Q: The target is elongation factor P, with this sequence: MCTDRNGTIVLMDVKTFDQLEVSQELFGKDAKYLQGEMRVIVRLYDDIPLSASVPKRVTCIVKEAQDPMKGVPAPPKDKKVVLENGLTVEVPMFVVPGDAVVINTETDSYIERAKA

The starting design is a 65-residue minibinder: QRRLYDRGRRREAVFYVLMYEDEDERAEVEAVLAEPDDGAGRERKRRRILAIFRKYRERARAARQ

In silico complex, binder last:
């Protein structure tokens, strides 16, 4: 069983290297996008974290794709894939497992293939 | 004239997310952070830390082969 203590995310200020421990709740529904090395913006009042934002565009890796459904006369133009962070998104048929894709984190939707 | 809203109390800052691939990555980053510097070497530290992140991300990707 591998868990962070109390859902805690450790952040490091890019300028000072000071570390800040915050709850993943600070990121709300966007916590699923957190990756090591990612740059996030934290808004503070009197050094108390109030909110945080992930980048609007995040590159994610496709983990698996839904196989074409048997017996469907006309396959849909988009298919569902599961990303390594667990998110399911609709992508064009040419997107395959292992591809890097850019996701709009505000809408949780596919933008384009990344250069990977 | 009204006092400006407490802008000095509100701030935004950019942070790296520290989610290590394994204990080896953690140890390498912590070793860099522990090195003394005179302030002038902070940019070099940043570059070294980013290189460690990139190395372990590439190792994880390669392990799928």
């Amino acid at each position: 069983m591998c868990t962070d203590r109390n859902g805690t995310i450790v952040l490091m200020d890019v300028k000072t290297f000071d570390q800040l421990e915050v709850s993943q709740e600070l990121f709300g529904k966007d916590a699923k996008y957190l990756q090591g090395e990612m740059r996030v913006i934290v808004r503070l009042y009197d050094d108390i974290p109030l909110s945080a934002s992930v980048p609007k565009r995040v590159t994610c890796i496709v983990k698996e794709a839904q196989d074409p459904m048997k017996g469907v006369p006309a396959p849909p133009k988009d298919k569902k894939v599961v990303l390594e962070n667990g998110l399911t998104v609709e992508v064009p048929m040419f997107v395959v497992p292992g591809d890097a894709v850019v996701i709009n984190t505000e809408t949780d939707s596919y933008i384009e293939r990344a250069k990977a | 004239q009204r006092r400006l809203y407490d802008r000095g109390r509100r701030r935004e800052a950019v942070f790296y997310v520290l989610m290590y691939e394994d204990e080896d990555e953690r140890a390498e980053v912590e070793a860099v952070l522990a090195e003394p510097d005179d302030g002038a070497g902070r940019e070099r530290k940043r570059r070294r830390i980013l290189a460690i992140f990139r190395k372990y991300r590439e190792r994880a990707r390669a392990a799928r082969q």

A: Every structure and binding outcome here is a computed prediction, with no experimental measurement behind it.

Q: The first variant changes the binder's E to V at position 12 and F to I at position 53. E12 lies against target I41 and forms a salt bridge with R43, while F53 touches target E37. Does binding go down?

A: Yes, predicted binding falls, and no reliable pose emerges. Losing the salt bridge may matter, but either substitution could be responsible. The starting design remains the incumbent, the best so far and the basis for the next variant.

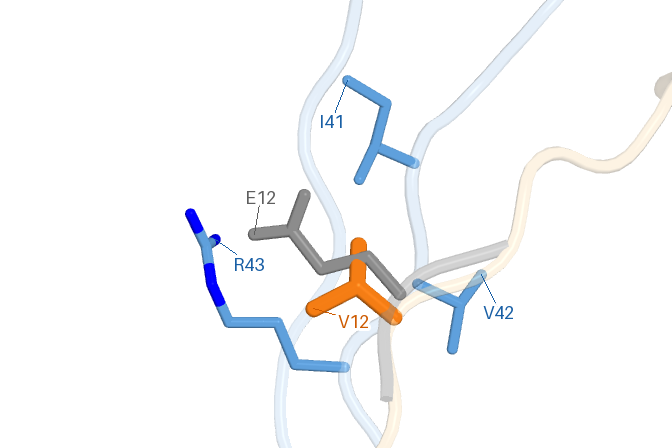
E to V at position 12, old side chain gray and new orange, with target I41, V42 and R43 in blue. The close-ups each come from a single predicted structure, whose polar contacts are dashed; the description keeps to bonds found in a majority of the models.

Q: Next come R to Q at position 11 and A to R at position 13. R11 pairs its backbone with target L44 and its charge with D47; A13 makes a backbone hydrogen bond to target V42. How well does this variant bind?

A: Probably about as well as before, so the incumbent stays. Both modelled backbone bonds survive. The bridge to target D47 goes, but R13 gains bridges to target D13 and D18, which may compensate.

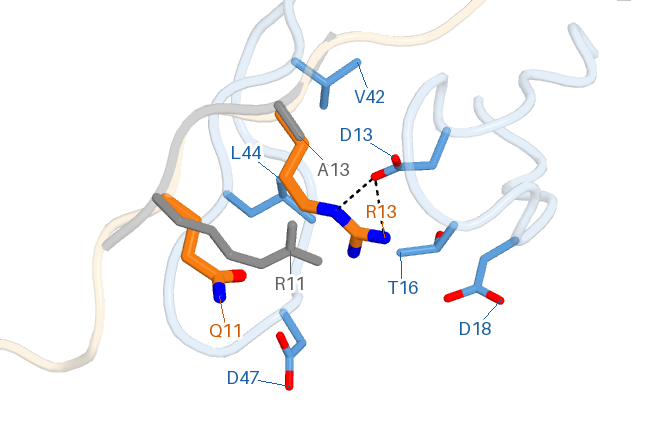
R to Q at position 11 and A to R at position 13, with target D13, D18, L44 and D47.

Q: Take D to S at position 6 with F to E at position 15. D6 only grazes target Y45, whereas F15 nestles among target L11, M12, D13, L20 and V42. Which binds more strongly, variant or incumbent?

A: The incumbent, by a wide predicted margin. The variant has no dependable placement. A charge in that largely hydrophobic pocket is a plausible cause, though this pair cannot isolate it.

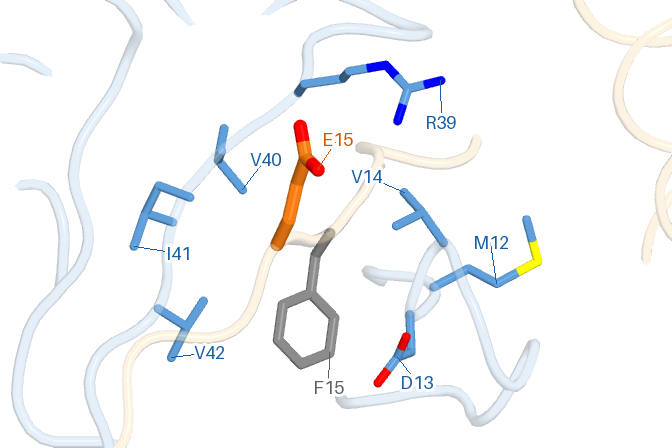
F to E at position 15, with target M12, D13 and V42.

Q: Consider V to Y at position 17 and L to F at position 33. V17, on the binder's strand, contacts target L11, Q35, M38 and V40; L33, on its first helix, meets target M12 and F17. Is complex formation favoured?

A: It is predicted to be disfavoured, with no clear bound arrangement. Either larger side chain might crowd its site.

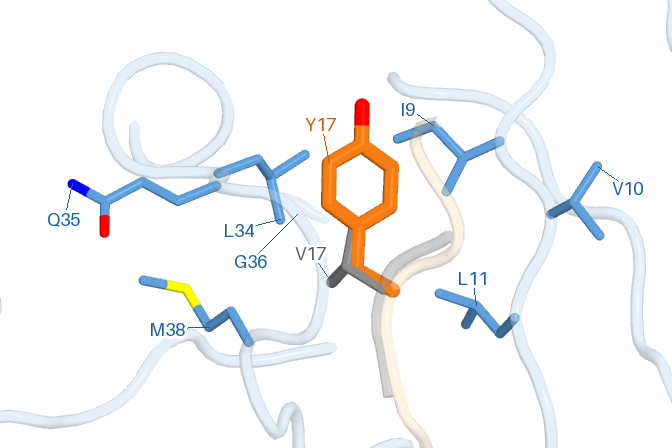
V to Y at position 17, with target L11, Q35 and M38.

Q: How would you classify L to F at position 18 with F to L at position 53? L18 rests on target V10, M12 and Q19, and F53 on target E37.

A: As affinity-reducing in the prediction. The pose is uncertain, but both positions stay hydrophobic, suggesting that shape matters at one or both.

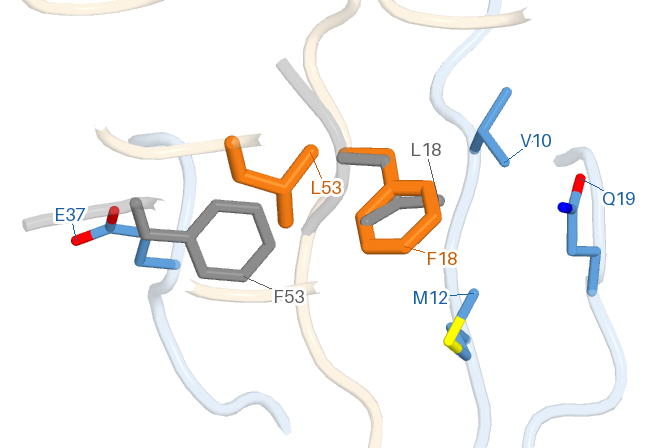
L to F at position 18 and F to L at position 53, with target V10, M12, Q19 and E37.

Q: Do A to S at position 13 and F to Y at position 15 loosen the binder's hold? A13 bonds to the backbone of target V42, and F15 fills the pocket beside it.

A: No, the predicted hold is about the same, and neither substitution is kept. S13 retains the backbone bond and Y15 the same packing partners, so the pocket seems to accept either aromatic ring.

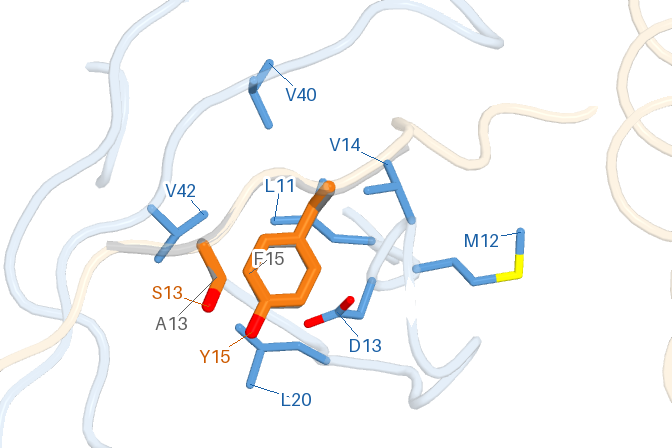
A to S at position 13 and F to Y at position 15, with target L11, L20 and V42.

Q: With V to R at position 17 alone, replacing the valine against target L11, M38 and V40, does binding drop?

A: Yes, predicted binding drops sharply, leaving no trustworthy pose. A long, charged arginine probably suits this compact, mostly nonpolar site poorly.

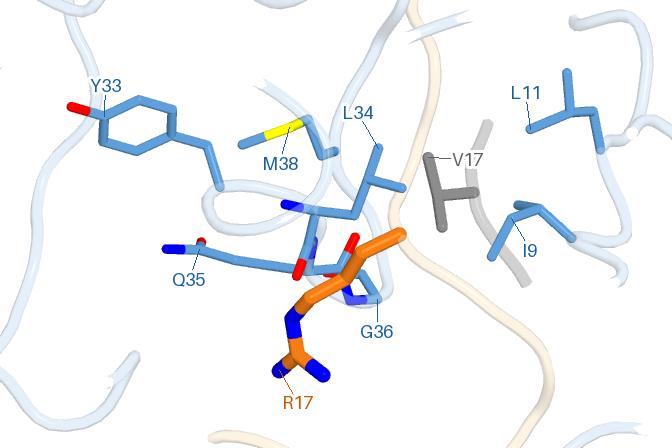
V to R at position 17, overlaid on the earlier design's pose, with target L11, Q35 and M38.

Q: How well does the binder do with only F to E at position 15, removing the ring from between target L11, L20 and V42?

A: It is expected to bind far less well, and it finds no convincing pose. This substitution is thus harmful without the change at position 6, probably because glutamate cannot stand in for a ring while it faces that pocket.

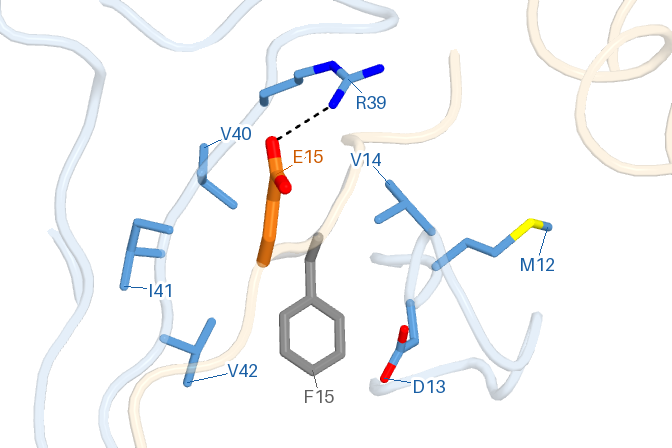
F to E at position 15, with target M12, D13, V40 and V42.

Q: Rank F to Y at position 53 against the incumbent. This phenylalanine, on the binder's second helix, leans on target E37.

A: The incumbent is predicted to bind more strongly. The added hydroxyl may be hard to accommodate, but without a reliable pose the contacts offer no explanation.

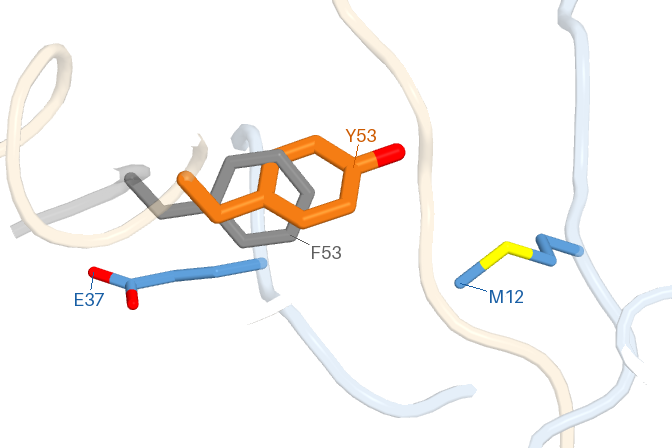
F to Y at position 53, with target M12 and E37.

Q: Is the complex favoured or disfavoured by Y to D at position 16? Y16 pairs with the backbone of target M12, touches V14 and R39, and hydrogen-bonds to that arginine.

A: Disfavoured, according to the prediction, and the placement becomes uncertain. Aspartate could attract target R39, but is probably too short to replace the ring's packing.

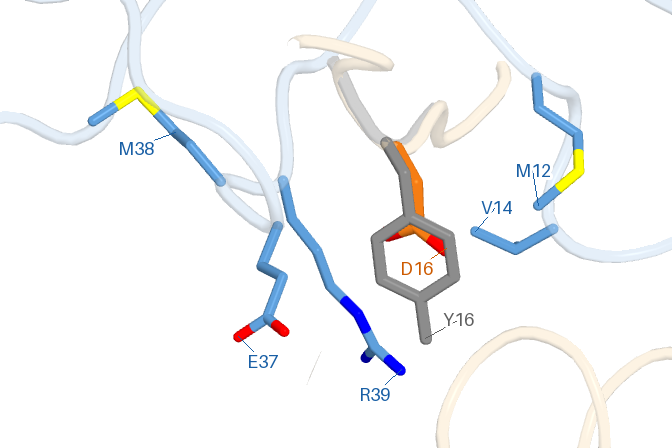
Y to D at position 16, with target M12, V14 and R39.

Q: Classify V to I at position 17 with K to R at position 45. V17 sits by target L11 and V40, and K45 lies against target F17.

A: Predicted to be affinity-reducing, with no settled pose. Both substitutions are conservative; an extra methyl group could crowd the valine's site, but the arginine may also contribute.

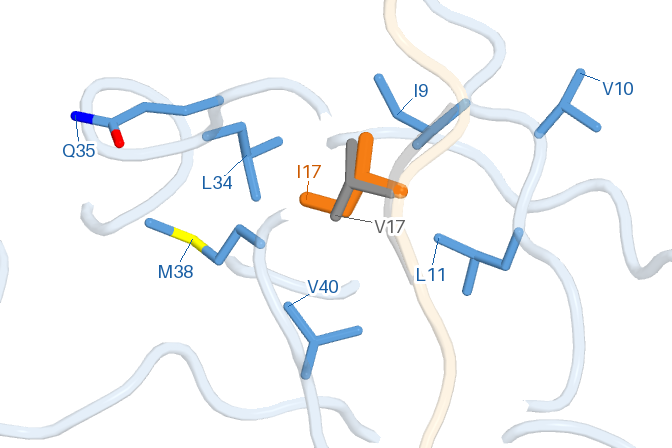
V to I at position 17, with target L11, M38 and V40.

Q: Do F to E at position 15 and Y to P at position 20 weaken the hold? F15 occupies the pocket around target L11 and V42, while Y20, in a loop, has no lasting target contact.

A: No, the predicted hold becomes firmer, and this variant becomes the incumbent. The pose shifts: E15 now forms a salt bridge with target R39 and touches I41, while P20 just brushes target G36 and E37. Backbone bonds to target L44 and V42 pass from binder R11 and A13 to E12 and V14, indicating that the strand slides by one residue. Since glutamate alone fares badly, proline may encourage this new alignment, which turns the charge away from the pocket.

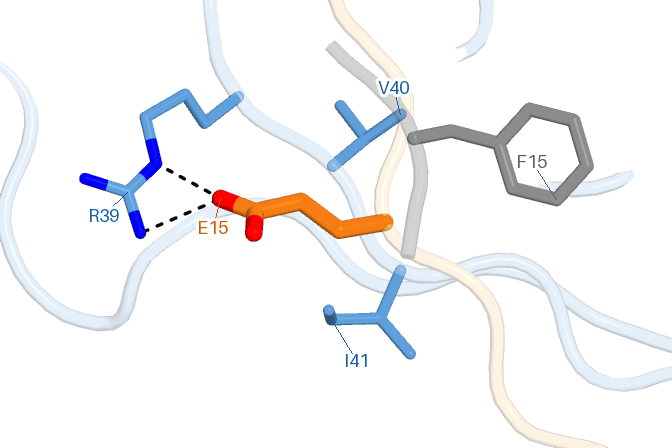
F to E at position 15, the old binder overlaid on the new pose, with target R39, V40 and I41.

Q: On that incumbent, does E to I at position 25 lower binding? E25, on the first helix, touches target E37 despite their like charges.

A: Yes, computed binding goes down. I25 makes no steady contact, and binder L18 loses its packing against target Q35, G36 and V40, although binder P20 and R42 gain contacts. The lost packing may outweigh any relief of repulsion.

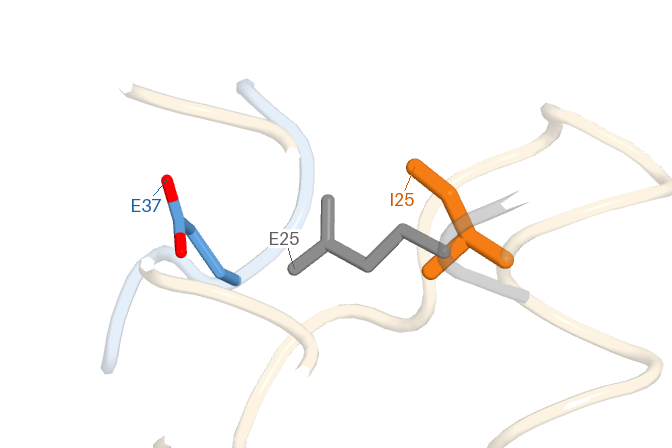
E to I at position 25, with target E37.

Q: How well does it bind after R to K at position 10, a loop residue whose backbone bonds to target D46?

A: Probably about as well as before, and the incumbent stands. K10 keeps that modelled bond, which needs no particular side chain.

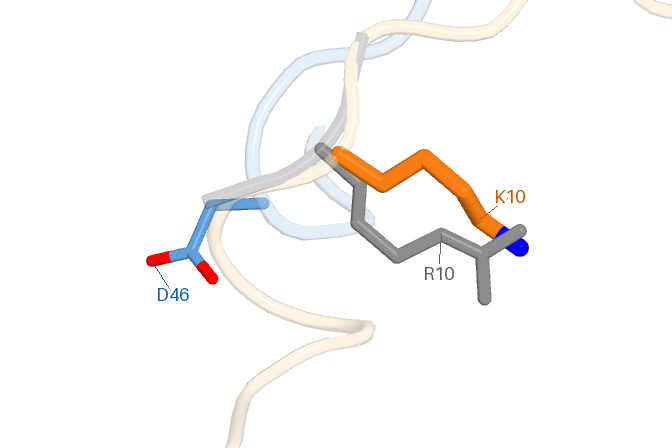
R to K at position 10, with target D46.

Q: Rank V to A at position 14 plus E to F at position 15 against the incumbent. V14 bonds to target V42 and touches L44; E15 meets target R39 and I41.

A: The incumbent is predicted to be far stronger, and the variant lacks a credible pose. Restoring phenylalanine removes the salt bridge, while alanine offers less packing, so both may contribute.

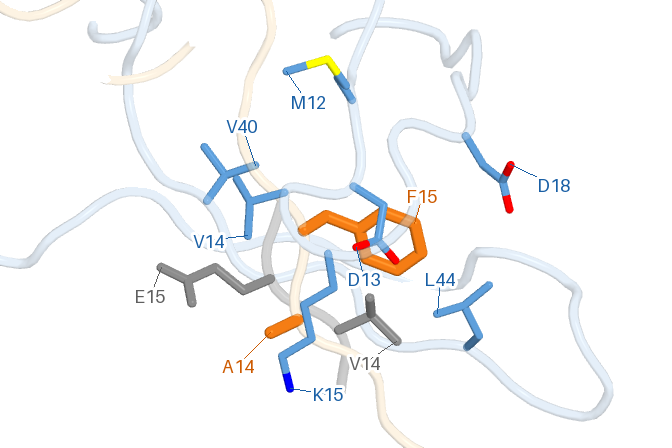
V to A at position 14 and E to F at position 15, overlaid on the earlier design's pose, with target D13, V40 and L44.

Q: Does R to W at position 46 favour or disfavour the complex? R46, on the second helix, rests against target F17.

A: It favours it in the prediction, and the substitution is carried forward. W46 contacts both V14 and F17 of the target, and binder E15 gains a backbone bond to target V14, although binder I49 loses touch with target M12 and F17. The broad indole ring probably covers this hydrophobic patch better.

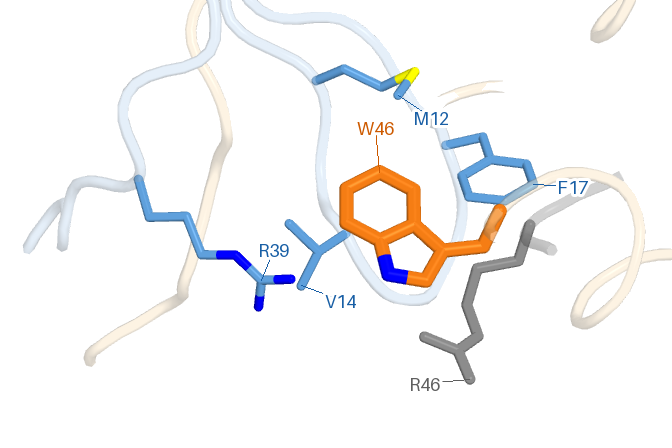
R to W at position 46, with target M12, V14 and F17.

Q: How would you classify V to A at position 14 with V to I at position 17? Binder V14 touches target L44, and V17 now lies against target M12, V14 and E37.

A: As affinity-reducing, by prediction. A14 keeps its backbone bond but loses the packing on target L44, while I17 adds contact with target R39. The lost packing is a plausible cause, though neither substitution is isolated.

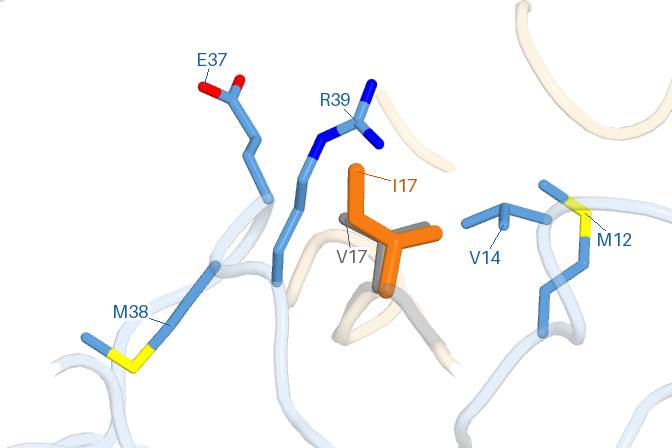
V to I at position 17, with target M12, V14, E37 and R39.

Q: Does R to G at position 11, together with V to I at position 17, reduce the hold? R11 leans on target Y45, and V17 on target M12, V14 and E37.

A: Yes, the modelled hold weakens. G11 hardly reaches the target, binder R10 loses its backbone bond to target D46, and I17 again touches target R39. Glycine may loosen this end of the strand, but isoleucine, shared with the previous variant, could also be responsible.

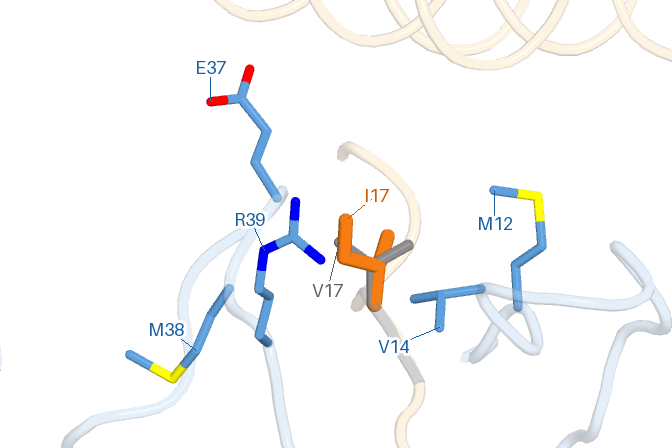
V to I at position 17, with target M12, E37, M38 and R39.

Q: Does binding fall with R to P at position 42, where the second helix contacts target F17?

A: No, predicted binding stays level, and the incumbent is retained. P42 still touches target F17, suggesting that the arginine's charge adds little there.

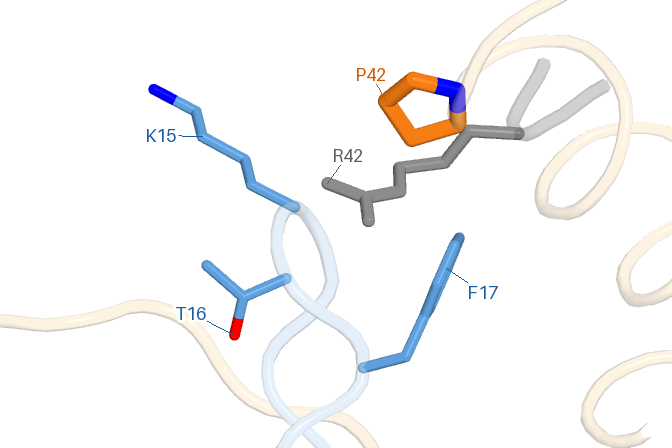
R to P at position 42, with target K15, T16 and F17.

Q: Which design is best overall?

A: The one carrying F to E at position 15, Y to P at position 20 and R to W at position 46, which is predicted to bind far better than the start: QRRLYDRGRRREAVEYVLMPEDEDERAEVEAVLAEPDDGAGRERKWRRILAIFRKYRERARAARQ

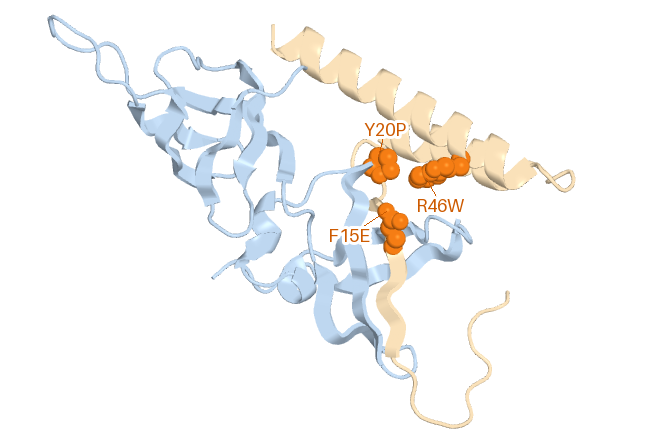
The whole final complex, target pale blue and binder pale orange, with side chains that differ from the start as orange spheres.

Q: What does this target want from a binder?

A: The predictions favour a strand that pairs its backbone with the target on both sides, with side chains suited to its alignment. In the best design, binder Y16 fills the pocket of target L11, L20 and V42 that F15 occupies at the start, and binder L18 takes over V17's site by target Q35 and V40. These sites appear to prefer an aromatic ring and an aliphatic side chain, respectively. Binder V14 and V17 add compact hydrophobic packing, E15 supplies an acid for target R39, and P20 may support the alignment.

On the helices, the predictions favour a large aromatic at position 46 over target V14 and F17, and keeping E25 and F53 beside target E37. Positions 10 and 42 tolerate the substitutions tried. Charges aimed into the hydrophobic pockets are disfavoured, as are variants that trim positions 11 or 14 to glycine or alanine or enlarge position 17, though most of those carry a second substitution. Position 15 shows why each side chain must be judged in its pose: the same glutamate is predicted to be costly alone, yet belongs to the best design once the strand shifts.